Q: The target is a carboxymuconolactone decarboxylase family protein from Planctomycetota: MLRTLLRRKLDSEEKKLGVSVDYLRHVLDVSPSAFMRFAAIMPFANSRKVLPKEAWFVAQILVLQQEDCGPCLQIGVNQARQAAVDPELVRAALAGNLEAMPPELADVYRFAQAVSNPTGDDGGLREALRKRYGERGLIELAYAIASARIPPTVKRCLGYAESCSAAPVEV

The starting design is an 84-residue minibinder: GLTDDDIEFFEQFLDDAAGGNPTIDSLIAALEEFIALASFLIVYFENNGDGDDSDDDRRKARIFRELRRLARRELREARRERRQ

Modelled complex:
């Protein structure tokens, strides 16, 4: 029963999103332990109490774009819509149009971009964001950035990465 | 109640987490991990269900509750054995 219900949930998510979740079906089929452990990243990813949702989603969207995976990016955009994030902010983040963002969110975008480089030069943005959001908000931002890499990386490692479509993500 | 497939899911979890020839300590760790993960998923399914899937989510939560109860019983028994 449980395995069937979990598969139905995956079928529903696939239909709703229009993107394949075959990599998750594979994980479930191979190892209930691996599947339950993957689901447990949700508390890590959703650790947001202090950081505004707009900052969280701007960082998520940037990182998902860097992973160059249309399906994962579409999921992130759909989550932003469900959270009632302004569609114009989402479009600005997708386009890299920093001038169309509030300055504080453009700083989040630039910070997420900078820390994605292993050399880690943030150009002073870390201190600016620490002042704006506090130590707790900076931790939540770090978790948003780190967690956005997990699904695309797992997907590629398991050989389920698809060529990202040239078609724009729907907002 | 739990079906044979539900019990098989739980047993495969333990085999994956503790290994095919577990020590008593690795079995205890695997049971503790199952309880923690199941506890998270119970809350997730009870509070995060959408309107279309709410019955299925409640059913999944119920099954995880039953498996967690089984895991807790097994954990108590394993801890008792370790003390011997």
């Amino acid at each position: 029963m449980l395995r069937t219900l979990l598969r139905r949930k995956l079928d529903s998510e696939e239909k709703k999103l229009g993107v394949s979740v075959d990599y998750l079906r594979h994980v479930l089929d191979v190892s209930p332990s691996a599947f339950m452990r993957f689901a447990a990243i949700m508390p890590f990813a959703n650790s947001r109490k202090v950081l505004p949702k707009e900052a969280w989603f701007v960082a998520q969207i940037l990182v998902l774009q860097q992973e160059d995976c249309g399906p994962c990016l579409q999921i992130g955009v759909n989550q932003a819509r469900q959270a009632a994030v302004d569609p114009e902010l989402v479009r600005a983040a997708l386009a890299g149009n920093l001038e169309a963002m509030p300055p504080e969110l453009a700083d989040v975008y630039r910070f997420a971009q900078a820390v994605s480089n292993p050399t880690g030069d943030d150009g002073g943005l870390r201190e600016a964001l620490r002042k704006r959001y506090g130590e707790r908000g900076l931790i939540e931002l770090a978790y948003a950035i780190a967690s956005a890499r997990i699904p695309p990386t797992v997907k590629r490692c398991l050989g389920y990465a698809e060529s990202c479509s040239a078609a724009p993500v729907e907002v | 109640g739990l079906t044979d497939d539900d019990i098989e899911f739980f047993e495969q979890f333990l085999d994956d987490a503790a290994g095919g020839n577990p020590t008593i300590d690795s079995l205890i760790a695997a049971l503790e991990e199952f309880i923690a993960l199941a506890s998270f998923l119970i809350v997730y399914f009870e509070n995060n269900g959408d309107g279309d899937d709410s019955d299925d989510d409640r059913r999944k939560a119920r099954i995880f509750r039953e498996l967690r109860r089984l895991a807790r019983r097994e954990l108590r028994e394993a801890r008792r054995e370790r003390r011997q």

Where do they meet?

A: The binder's three helices cover a mostly helical site. The target offers nonpolar Leu2, Leu5, Leu6, Pro32, Met36, Ala40, Met42 and Pro43, alongside positively charged Arg3, Arg8, Lys9, Lys16 and Arg37. Every structure and binding effect here is computed, not measured.

Q: Should I prioritize F13L+D56N?

A: No, predicted binding falls. Binder Phe13 rests against target Pro32, Ser33 and Met36, and binder Asp56 against target Leu5. The candidate has no reliable pose, and neither change can be blamed alone.

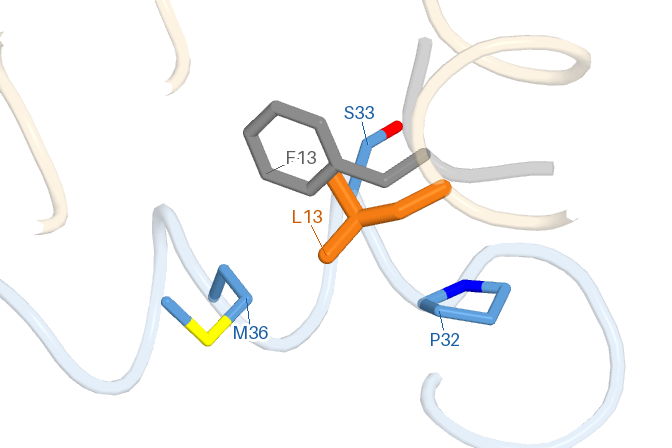
F13L beside target Pro32, Ser33 and Met36, with the old side chain gray, the new one orange and the target blue. Each close-up shows one of several predicted models, with close polar atoms joined by dashes; the text counts only contacts that most of the models share.

Q: Does D6F help, hurt or make no difference?

A: It hurts predicted binding. In binder helix 1, Asp6 hydrogen-bonds to the backbone of target Met1 and Leu2. A phenyl ring cannot do that, a likely cause, though the new pose is uncertain.

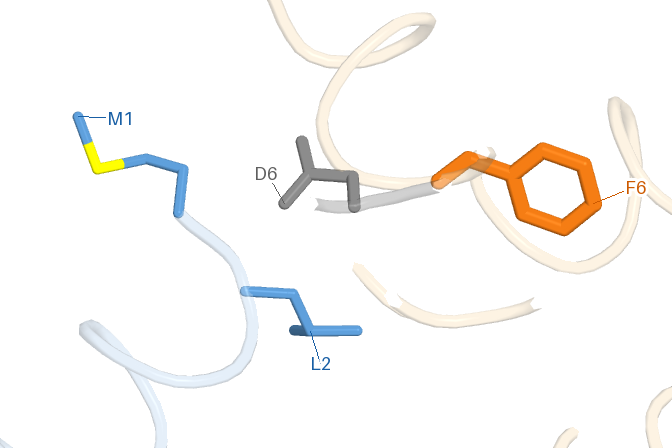
D6F beside target Met1 and Leu2.

Q: How does S54P compare with the starting design?

A: It is predicted to bind far better and becomes the working design. Neither residue steadily touches the target, and binder Asp53 loses its salt bridge to target Lys9, so contacts don't explain the gain. Proline may steady the start of helix 3.

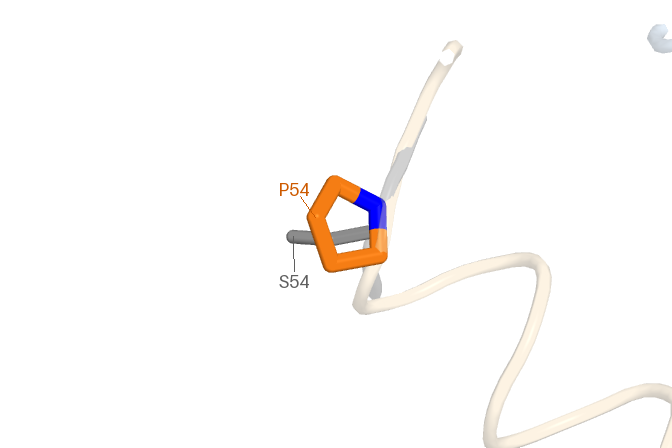
S54P, with no target residue near enough to draw.

Q: Before I order A17K, does it hurt binding?

A: Yes, badly, in the prediction. Binder Ala17, in helix 1, only grazes target Ser33 and Arg37. Lysine presses against Ser33 but brings its positive charge near Arg37, and repulsion probably outweighs a new hydrogen bond from binder Asp16 to Ser33.

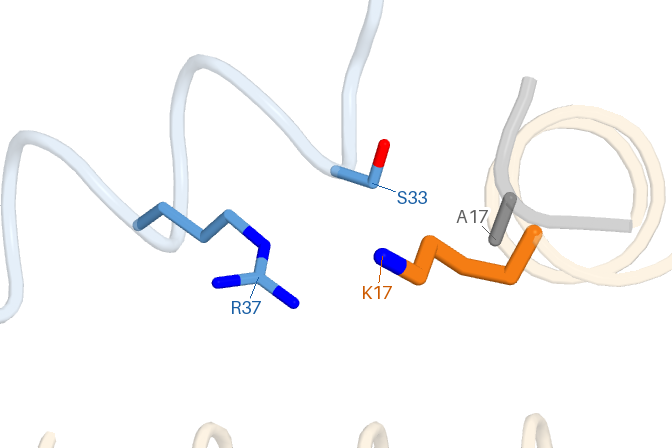
A17K beside target Ser33 and Arg37.

Q: Is F13L+E33Q worth prioritizing?

A: No, expected binding drops sharply, with no dependable pose. The binder gives up both the Phe13 ring and the charge that pairs Glu33, in helix 2, with target Arg37. Either loss could matter.

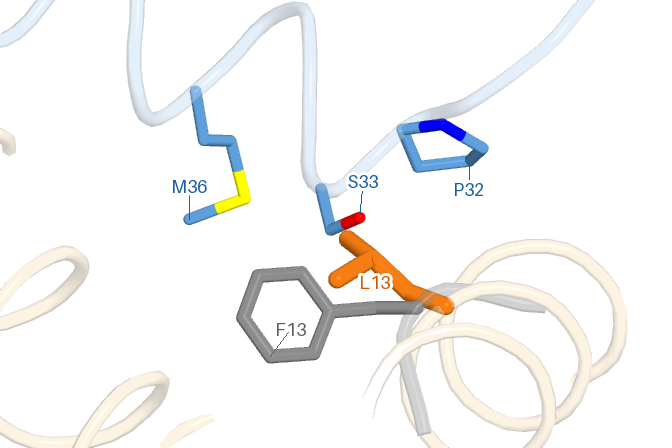
F13L overlaid on the earlier pose, beside target Pro32, Ser33 and Met36.

Q: How would you rate F9Q?

A: It hurts predicted binding greatly. In helix 1, binder Phe9 nestles among target Leu2, Leu6, Pro32 and Met36. The candidate cannot be placed reliably, but polar glutamine presumably suits this greasy patch poorly.

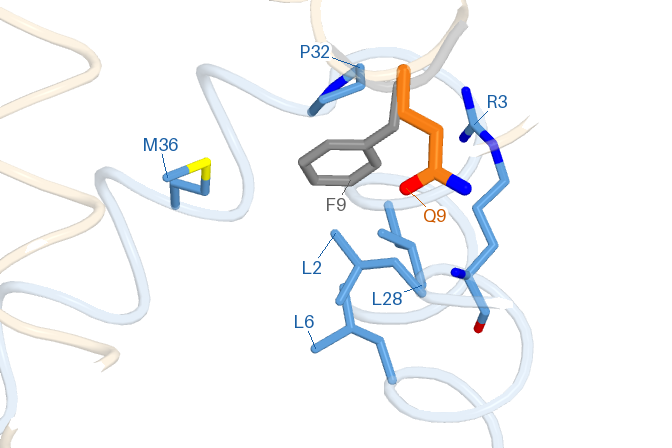
F9Q overlaid on the earlier pose, among target Leu2, Arg3, Leu6, Leu28, Pro32 and Met36.

Q: How does A38N compare with the working design?

A: It is modelled to bind far worse. Binder Ala38, in helix 2, just brushes target Met36. There may be no room for a larger, polar side chain, though no trustworthy pose confirms this.

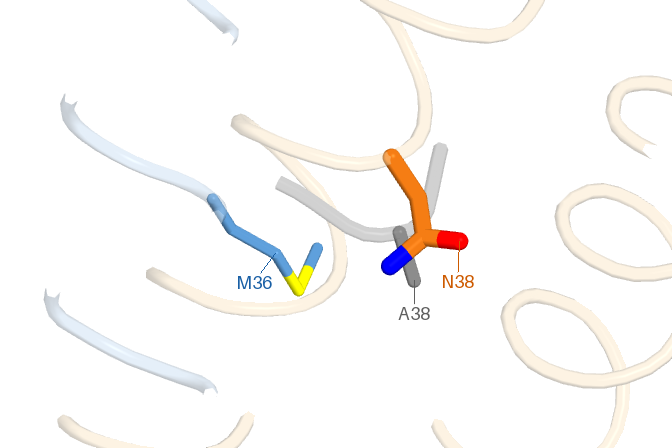
A38N beside target Met36.

Q: Would D52I cost me any binding?

A: Yes, a great deal, by prediction. Binder loop residue Asp52 hydrogen-bonds to target Ser12 and forms a salt bridge with Lys16, despite lying near the target's Glu13. Isoleucine merely leans on Lys16, suggesting that the polar bonds are worth more than relief from repulsion.

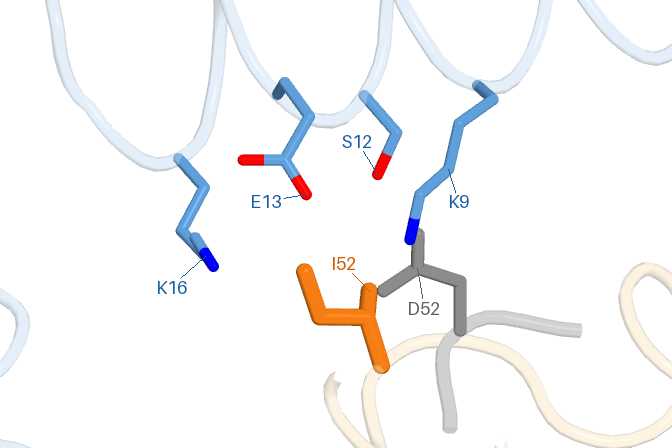
D52I beside target Lys9, Ser12, Glu13 and Lys16.

Q: Should L37V be a priority?

A: No, computed binding falls. Binder Leu37, in helix 2, lies against target Met36 and Arg37. Valine keeps only Met36, probably because it is too short to span both.

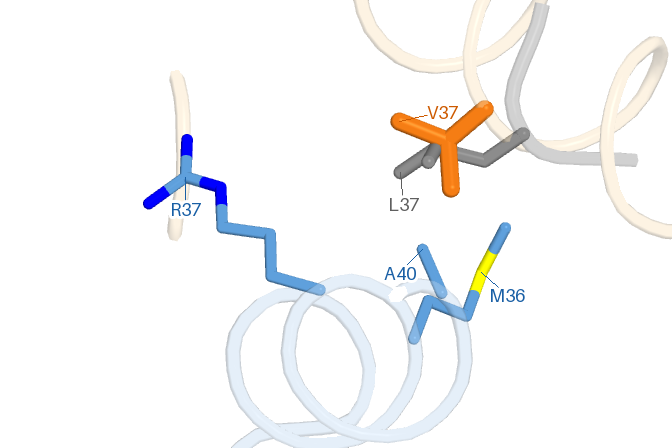
L37V beside target Met36, Arg37 and Ala40.

Q: Is L67V helpful, harmful or neutral?

A: Very harmful to predicted binding. In helix 3, binder Leu67 skims target Leu2, while valine makes no lasting contact. Binder Asp56 also loses its salt bridge to target Arg8. So small a direct contact hardly explains the drop; leucine may support the binder's own packing.

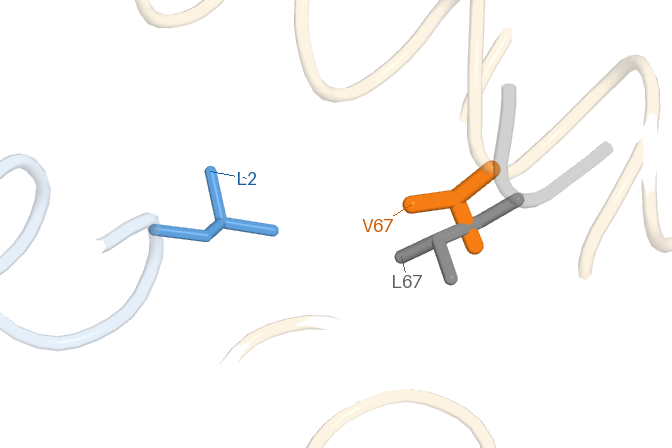
L67V beside target Leu2.

Q: With R59N, how does the binder compare?

A: It is expected to bind far worse. Binder Arg59, in helix 3, lies along target Leu5, near the like charge of Arg8. Asparagine scarcely reaches Leu5, and binder Phe40 loses target Ala40. Arginine's long chain seems to repay its electrostatic cost.

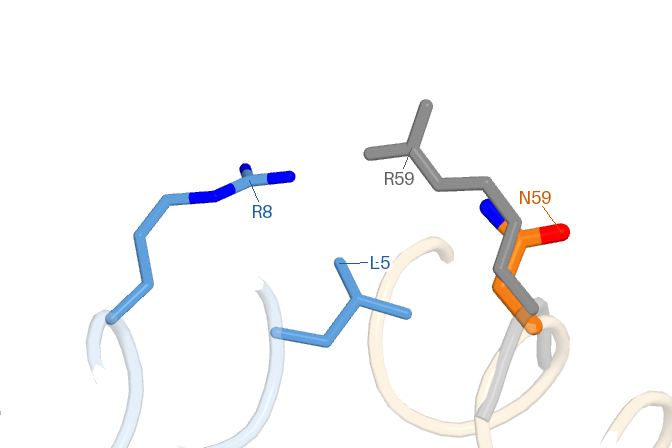
R59N beside target Leu5 and Arg8.

Q: Before L37K goes on the order sheet, does it hurt?

A: Yes, predicted binding suffers. Lysine keeps leucine's contacts with target Met36 and Arg37 and adds Ala40, so lost contact isn't the explanation. Together with valine, this suggests the position needs both reach and nonpolar character.

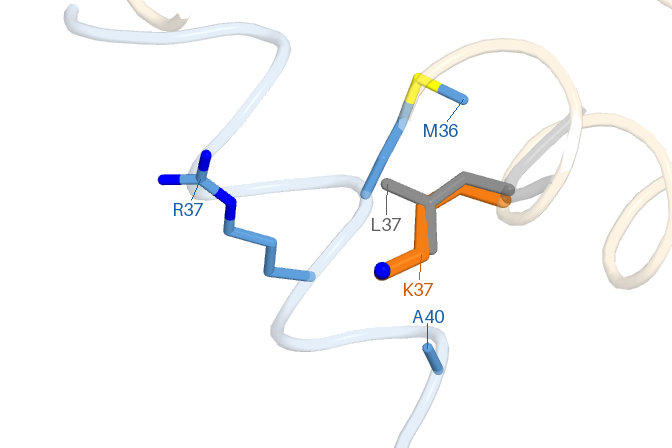
L37K beside target Met36, Arg37 and Ala40.

Q: Should I favor F13N?

A: No, modelled binding falls steeply. Asparagine still meets target Pro32 and Ser33 but loses Met36. Binder Phe40 and Asp56 also lose packing, although Asp6 and Leu41 gain some. The large aromatic ring appears important, consistent with both candidates carrying F13L.

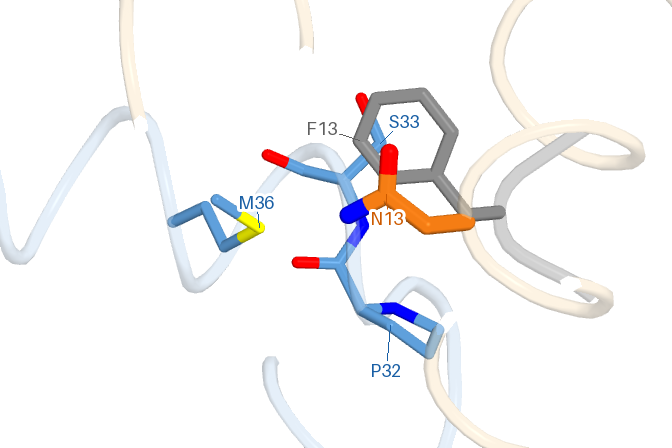
F13N beside target Pro32, Ser33 and Met36.

Q: What is your rating of F40I+K60L?

A: It helps predicted binding, and both changes join S54P in the working design. In helix 2, binder Ile40 keeps phenylalanine's contacts with target Ala40 and Pro43 but loses Met42. In helix 3, binder Leu60 touches target Leu5 and Leu6, where lysine touches only Leu5 in the previous working design. Leucine plausibly suits those nonpolar neighbors, but neither change is tested alone.

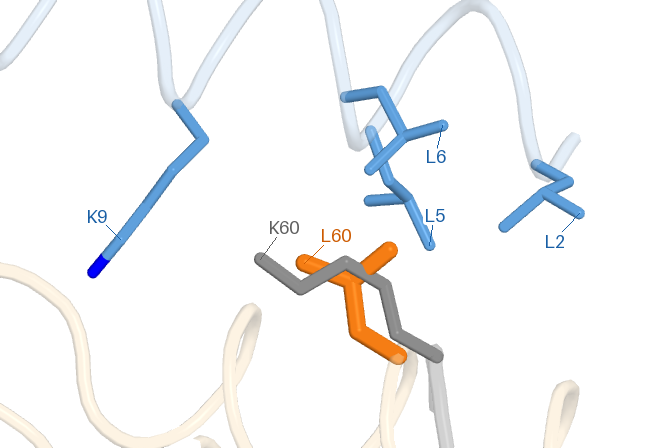
K60L beside target Leu2, Leu5, Leu6 and Lys9.

Q: How does A36S+N48D measure up to that design?

A: It is predicted to bind comparably, so neither change is kept. Binder position 36, in helix 2, has no steady contact either way. In the loop, Asp48 makes a salt bridge to target Lys9 where asparagine has no steady partner, without evident benefit to the pair.

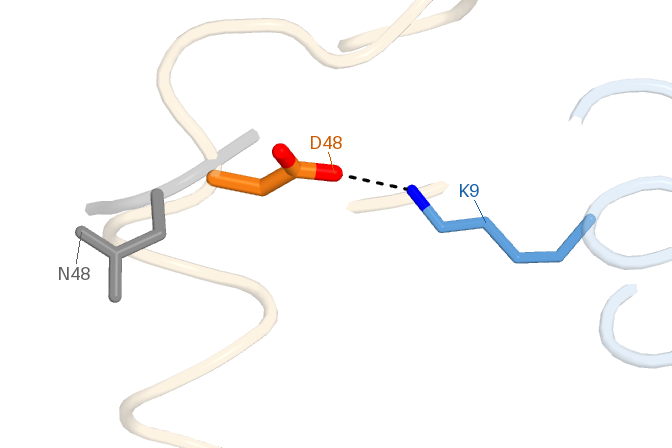
N48D beside target Lys9.

Q: If I order E8D+D53N, does binding suffer?

A: No, the prediction is essentially neutral, and the working design stays. In helix 1, binder Asp8 gains a salt bridge to target Arg3 that glutamate lacks. Loop position 53 stays unengaged, while binder Asp50 loses its bridge to target Lys16. Gain and loss may cancel.

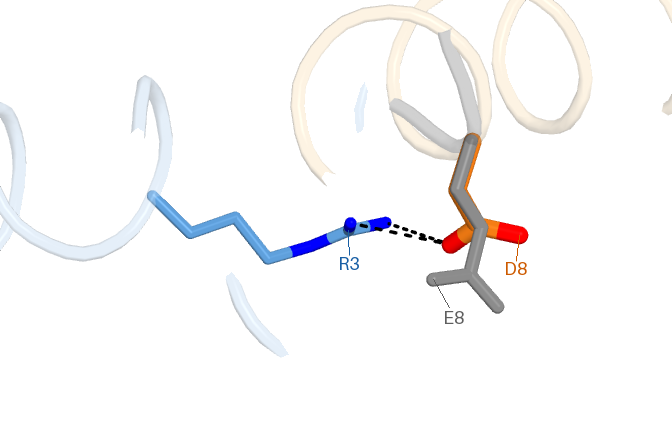
E8D beside target Arg3.

Q: Does E11R+L37Q deserve priority?

A: No, predicted binding falls. Binder position 11, in helix 1, holds no contact before or after, and Gln37 still meets target Met36 and Arg37. Elsewhere, binder Asp5 loses its hydrogen bond to target Met1, and binder Asp56 parts from target Leu5. A preference for leucine at 37 would fit, but E11R may contribute.

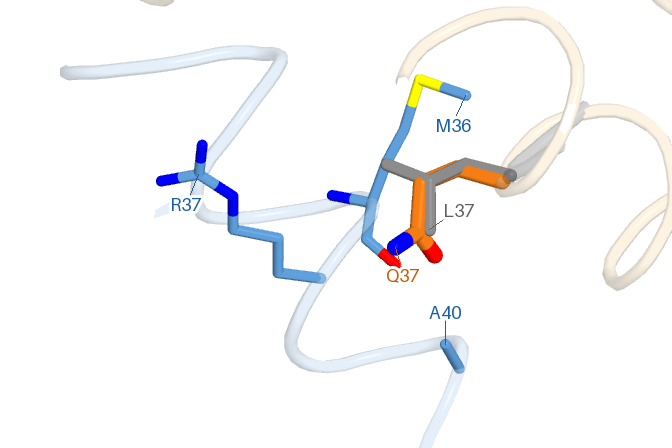
L37Q beside target Met36, Arg37 and Ala40.

Q: Which design comes out best overall?

A: The one carrying S54P+F40I+K60L, predicted to bind far better than the start, with a confidently modelled interface: GLTDDDIEFFEQFLDDAAGGNPTIDSLIAALEEFIALASILIVYFENNGDGDDPDDDRRLARIFRELRRLARRELREARRERRQ

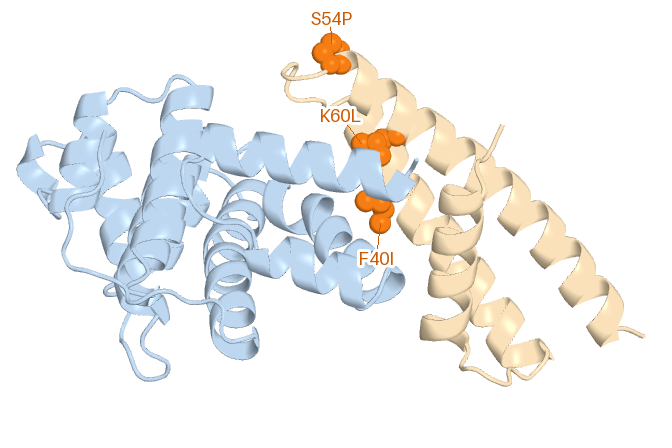
The final complex, with the target pale blue, the binder pale orange, and binder Ile40, Pro54 and Leu60 as orange spheres.

Q: What does this target want from a binder?

A: The predictions favor a nonpolar center. Aromatic Phe9 and Phe13 on the binder cover target Pro32 and Met36, with binder Phe34, Leu37, Leu41 and Phe64 also gathered around that methionine. Binder Ile40 and Leu60 are favored as a pair, the first against target Ala40 and Pro43, the second against Leu5 and Leu6. The binder's long Arg59 also covers Leu5.

Around that center, they favor acidic binder residues with specific target partners: Asp6 with the backbone of Met1 and Leu2, Asp52 with Lys16, and possibly Glu33 with Arg37. Extra salt bridges bring no clear gain in the combinations tried. Binder positions with little or no contact matter too, with proline preferred at 54, alanine at 38 and leucine at 67.

The predictions argue against making the central side chains smaller or polar, replacing the anchoring aspartates with greasy residues, or placing positive charge beside target Arg37.